# A nanobody against beta-phosphoglucomutase

An aspartate on an exposed helix, with leucines for neighbours, puts a negative charge right beside a greasy patch. This is our site on beta-phosphoglucomutase from Cyanobacteriota, and our binder is a nanobody. Every structure and binding effect here is computed, and none is measured.

The target: MSLKAIIFDLNGVIINDEPIHQQLIDDLLLGENLLPSGKEYQKICLGKNDQSCVRDILAKRGRIIDDDYLSILMNKKAEAYHKIVNEMSELPIYDKVVEFILSLQPRHLSLAIVTGLLYREVEYILKRMNIREYFNVIIAGEDIKLGKPSPSYYLRAVKQLNQQNPDLSIKTSECLVIEDTPIGIESAKNAGISVVGVANTYPFHLLQRQANWCVDHLMQLDLNWIDEILVKT

The starting nanobody: QVQLVESGGGLVQAGGSLRLSCGASGTLLNVLYVGWYRQASGKQRELVASILFNGYPKYADSVKGRFTISRDNAKNTVYLQMNSLKPEDTAVYYCKALTLFFLDVYDYWGQGTQVTVSS

Numbering runs sequentially along each chain, with no antibody scheme. The nanobody's CDR3 lies across the target's helices around Asp27 and Lys76, while CDR1 and CDR2 reach from Gln23 to the loop carrying Glu90. Each variant is built on the baseline, the best design so far, and compared with it.

## 1. L100Y and L103F

We begin in CDR3. Leu100 rests on the target's Leu24 and Asp27, while Leu103 nestles among its Leu24, Leu28, Leu73, Lys76 and Lys77. Introduced into the baseline, L100Y and L103F produce a predicted loss in binding, so we drop them.

The pose shifts: Tyr100 moves to the target's Gln23 and Ile84, and Phe103 loses its Leu24, Leu73 and Lys77. The rings may be too bulky for the leucines' places.

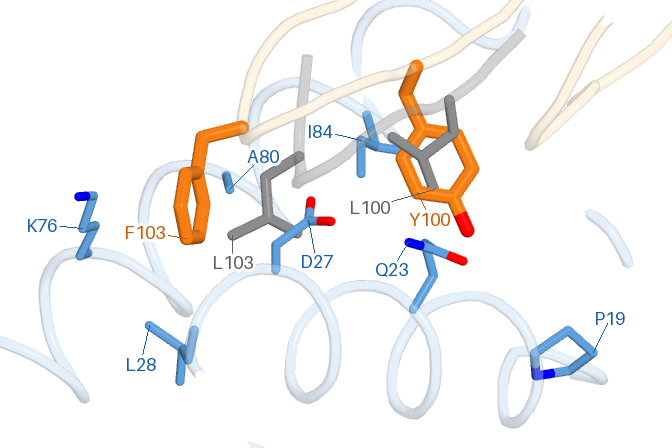
L100Y and L103F near the target's Gln23, Asp27 and Lys76, with the old binder overlaid on the new pose, old side chains gray, new ones orange and target residues blue. Dashes in these pictures mark polar contacts in a single prediction; the text goes by what most predictions agree on, which may be fewer bonds.

## 2. N30Y and L100R

Asn30, in CDR1, hydrogen-bonds to the target's Gln23 and Asp27, and Leu100 lies against its Leu24 and Asp27. Carrying N30Y and L100R, the binder is predicted to bind far worse, and the baseline stands.

No reliable pose emerges. Losing a compact hydrogen-bonding group could be responsible, as could putting a charge against a leucine.

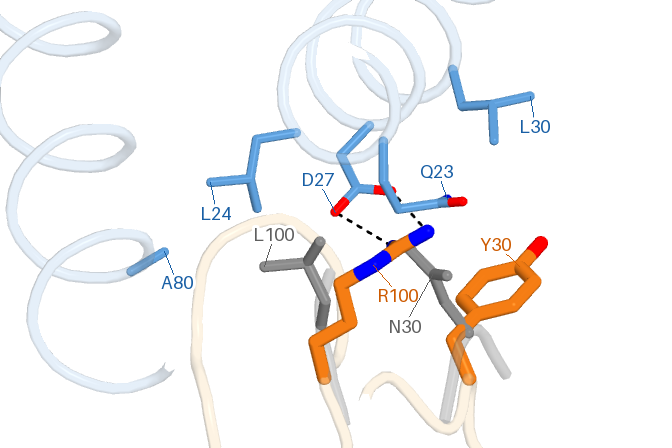
N30Y and L100R near the target's Gln23, Leu24 and Asp27.

## 3. L100I

Now Leu100 alone, again our contact with the target's Leu24 and Asp27. If L100I is made, the binder is expected to bind about equally well, and we keep leucine.

Ile100 holds the target's Asp27 but releases its Leu24. The binder also loses Asn30's hydrogen bond to Asp27 and Lys58's salt bridge to Glu90. A similarly sized aliphatic side chain seems acceptable, even with fewer contacts.

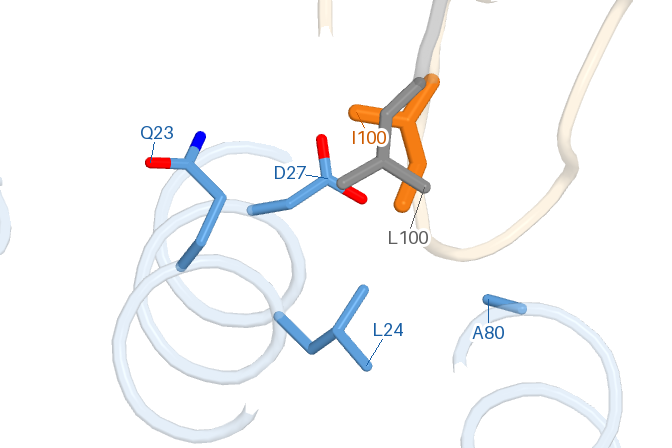
L100I beside the target's Leu24 and Asp27.

## 4. L98H and L103Q

In CDR3, Leu98 leans on the target's Glu87, and Leu103 sits in its leucine-lined patch. Introduced into the baseline, L98H and L103Q produce a large predicted loss, and both are discarded.

The complex cannot be placed with confidence. Burying glutamine's amide among leucines is plausibly costly, although the histidine could also be to blame.

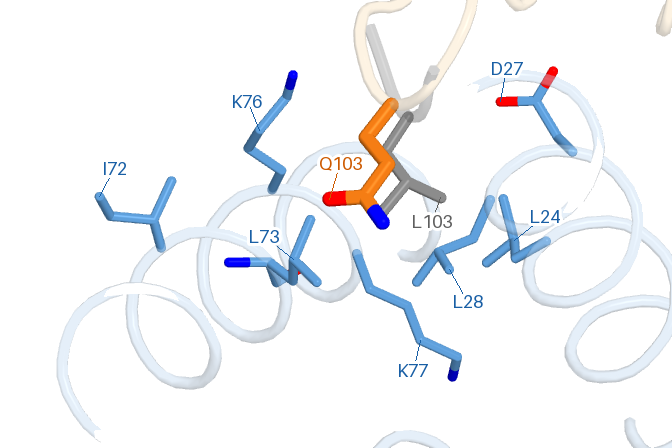
L103Q, overlaid on the earlier pose, among the target's Leu24, Leu28 and Leu73.

## 5. Y33R and L100G

Tyr33, in CDR1, lies against the target's Glu87, and Leu100 covers its Leu24 and Asp27. With Y33R and L100G, the binder is predicted to bind far worse, so the baseline stays.

We have no trustworthy pose to inspect. Arginine might pair with glutamate, but it sacrifices a ring, while glycine removes a side chain and may loosen CDR3.

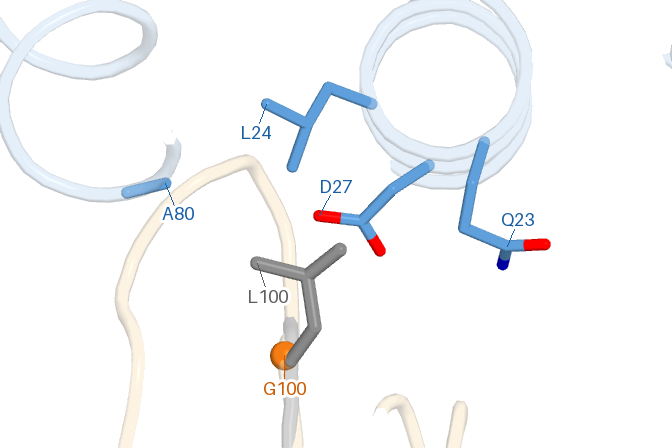
L100G near the target's Leu24 and Asp27.

## 6. K58N

Over in CDR2, Lys58 forms a salt bridge with the target's Glu90. If K58N is made, the binder is expected to bind better, and this becomes our baseline.

Asn58 hydrogen-bonds to the target's Ser89 and the backbone of its Glu90. An exposed salt bridge is often worth little in water, and a short amide may fit this loop more precisely than flexible lysine.

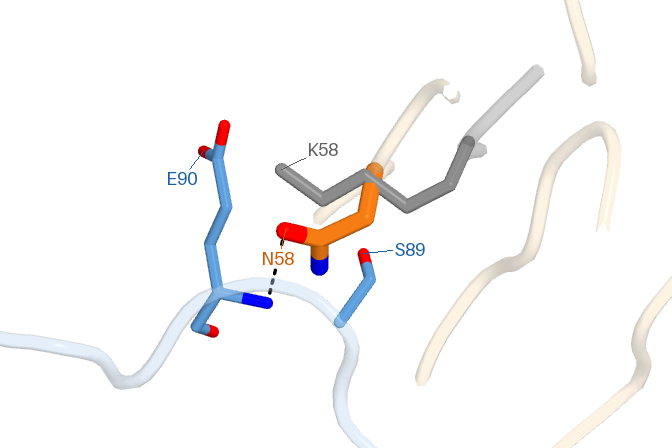
K58N beside the target's Ser89 and Glu90.

## 7. L32V and Y56R

Leu32, in CDR1, touches the target's Gln23 and Ile84, while Tyr56, in CDR2, has no consistent partner. Introduced into the baseline, L32V and Y56R produce a predicted gain, and we carry both forward.

Val32 keeps the same partners with less bulk. Arg56 settles against the target's Pro92, though the binder's Leu52 leaves Met88. The added reach may help, but we cannot divide the credit.

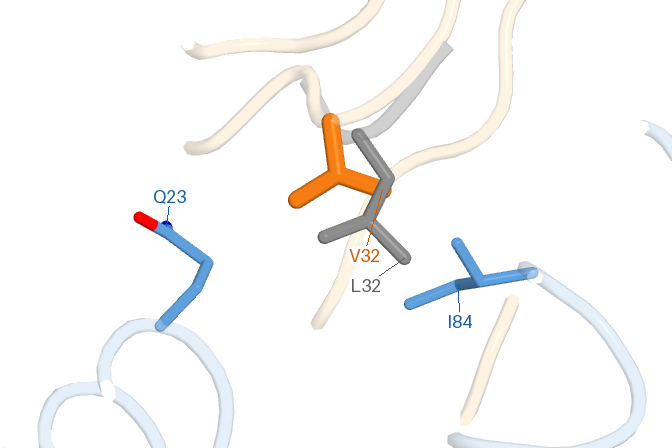
L32V beside the target's Gln23 and Ile84.

## 8. V32T and F53W

Val32 sits against the target's Gln23 and Ile84, and Phe53, in CDR2, covers its Pro19, Ile20 and Gln23. Carrying V32T and F53W, the binder is predicted to bind worse, so neither stays.

Thr32 hydrogen-bonds to the target's Gln23, but the binder's Asn30 loses its own bond there. Trp53 finds no new partners. Perhaps we have merely swapped hydrogen bonds while adding polarity and bulk.

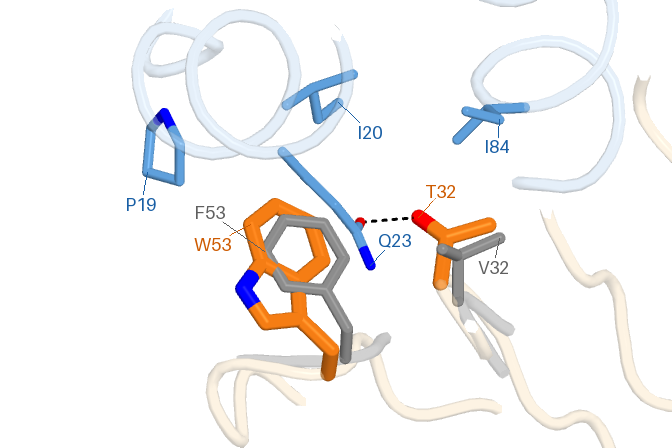
V32T and F53W near the target's Pro19, Ile20, Gln23 and Ile84.

## 9. L100N and L103V

Back in CDR3, Leu100 and Leu103 both touch the target's Leu24, with Leu103 extending to its Leu28, Lys76 and Lys77. If L100N and L103V are made, predicted binding is far worse, and we keep the leucines.

No dependable pose results. Asparagine is polar and valine shorter, so together they probably cover the greasy patch poorly.

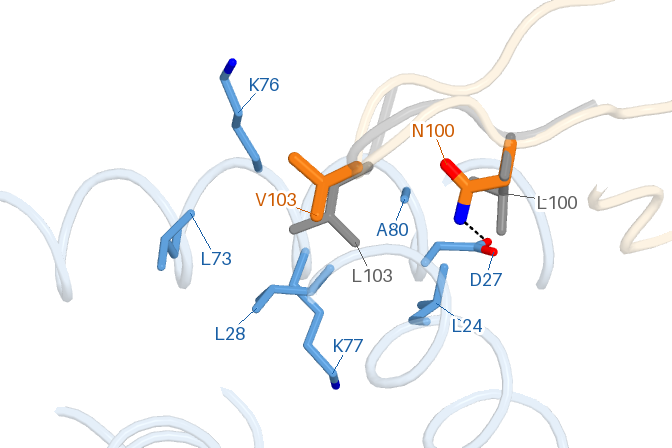
L100N and L103V near the target's Leu24, Asp27 and Leu28.

## 10. L52R

Leu52, in CDR2, now only grazes the target's Ile20 and Ile84. Introduced into the baseline, L52R produces a predicted loss and is set aside.

Arg52 reaches the target's Met88, but the binder's Asn30, Phe53 and Arg56 lose Gln23, Ile20 and Pro92, respectively. A long, charged side chain in these hydrophobic surroundings apparently unsettles its neighbours.

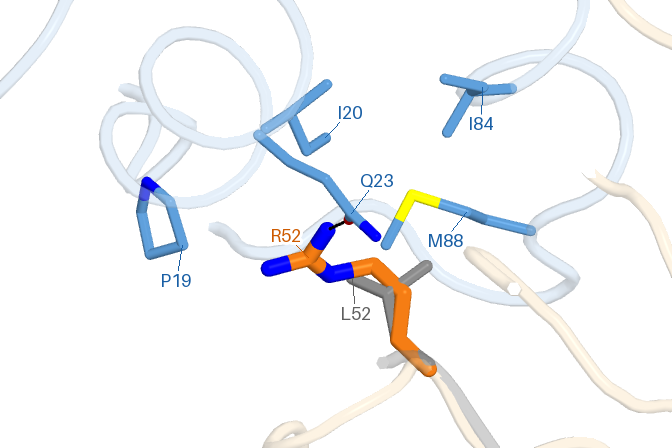
L52R near the target's Ile20, Ile84 and Met88.

## 11. F101L and F102P

In CDR3, Phe101 just brushes the target's Asp27. Phe102 spreads over the target's Leu28, Gly31, Glu32 and Leu73, its backbone hydrogen-bonding to Asp27 and Lys76. Carrying F101L and F102P, the binder is predicted to bind far worse, and the baseline remains.

Leu101 stays peripheral, while Pro102 retains only the target's Gly31 and Lys76. Proline is the likelier cause, since it lacks both the aromatic ring and the backbone NH to donate to Asp27.

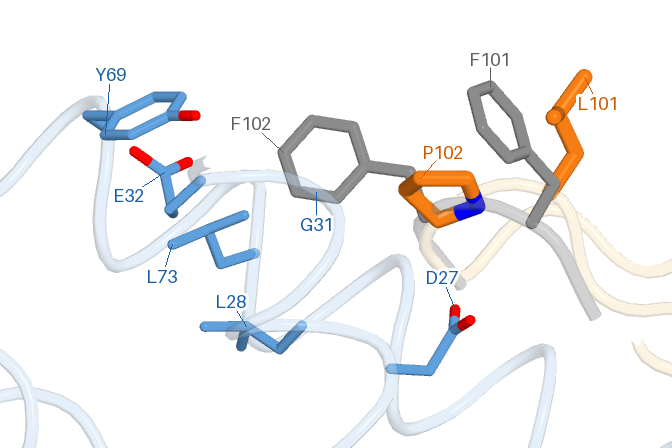
F101L and F102P near the target's Asp27, Leu28, Gly31 and Leu73.

## 12. F101V and F102Y

Take the same pair: Phe101 at the margin, and Phe102 lying between the target's Leu28 and Leu73. If F101V and F102Y are made, the binder is expected to bind about equally well, so we retain both phenylalanines.

Val101 is also marginal. Tyr102 preserves the old contacts and adds hydrogen bonds to the target's Glu32 and Tyr69. These may only repay the cost of taking its hydroxyl out of water.

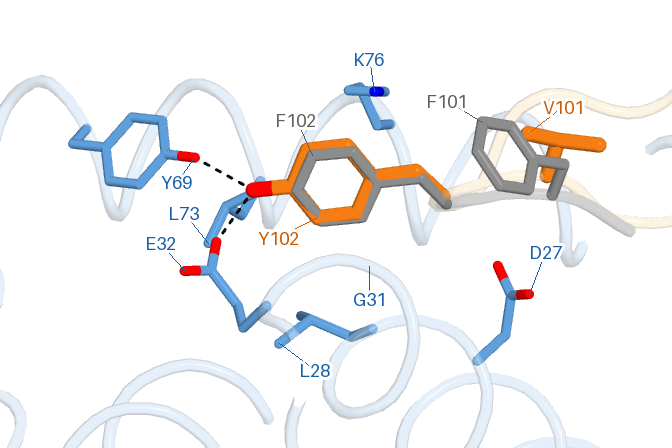
F101V and F102Y near the target's Asp27, Glu32 and Tyr69.

## 13. Y33N and V105Y

Tyr33 rests on the target's Glu87, and Val105, in CDR3, on its Ala80 and Lys83. Introduced into the baseline, Y33N and V105Y produce a large predicted loss, and neither is kept.

Asn33 hydrogen-bonds to the target's Glu87, and Tyr105 to its helical backbone. But the binder's framework Tyr37 loses Glu87, and Asn30 and Val32 lose Gln23. A missing ring at 33 or crowding at 105 may disturb the fit.

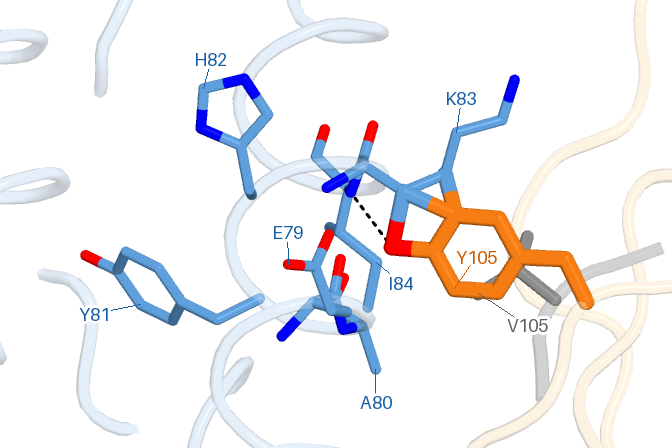
V105Y beside the target's Ala80, Lys83 and Ile84.

## 14. L28G and Y33F

In CDR1, the binder's own Leu28 makes no lasting target contact, while Tyr33 meets the target's Glu87. Carrying L28G and Y33F, the binder is predicted to bind better, and we adopt both.

Phe33 keeps its place, and Gly28 stays out of contact. The binder's Lys96 now also presses against Glu87, and Asn58 gains a hydrogen bond to Glu90. Removing the hydroxyl or freeing the loop might help, but the contacts cannot tell us which.

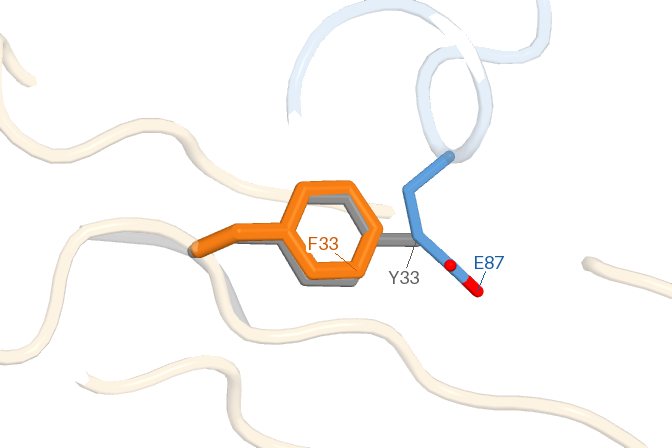
Y33F beside the target's Glu87.

## What this target wants

The best design carries L28G, L32V, Y33F, Y56R and K58N, and is predicted to bind far better than the start, with a confidently modelled interface.

Its sequence: QVQLVESGGGLVQAGGSLRLSCGASGTGLNVVFVGWYRQASGKQRELVASILFNGRPNYADSVKGRFTISRDNAKNTVYLQMNSLKPEDTAVYYCKALTLFFLDVYDYWGQGTQVTVSS

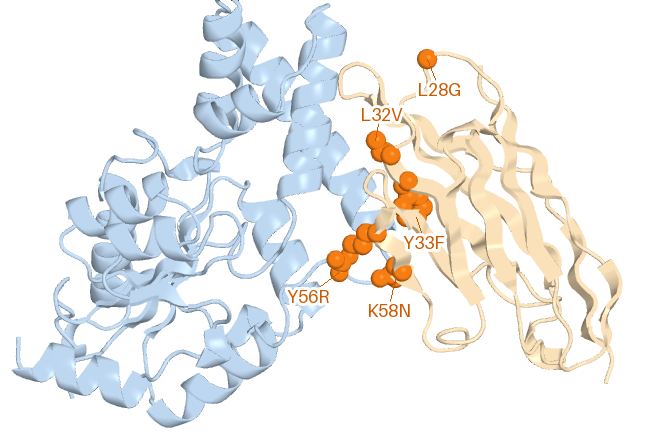
The final complex, with the target pale blue, the binder pale orange and side chains that differ from the start as orange spheres.

The predictions favor a hydrophobic CDR3 over the target's leucine patch: leucine or isoleucine at 100, phenylalanine or tyrosine at 102, and leucine at 103. The backbone at 102 and 103 should remain able to bond to the target's Asp27, with the binder's Asp104 pairing with Lys76.

Around this core, they favor Asn30, a compact nonpolar residue at 32 and Phe53 along the target's Gln23 helix. The binder's Phe33, Tyr37, Lys96 and Leu98 surround Glu87, while Arg56 and Asn58 meet the target's loop. Of the adopted substitutions, only K58N is tested alone.

They disfavor arginine at 52 and, judging from paired substitutions, proline at 102, loss of the ring at 33, extra bulk at 105, and polar, smaller or aromatic replacements at 100 and 103. In these models, a new hydrogen bond seldom pays if it disturbs the fit around it.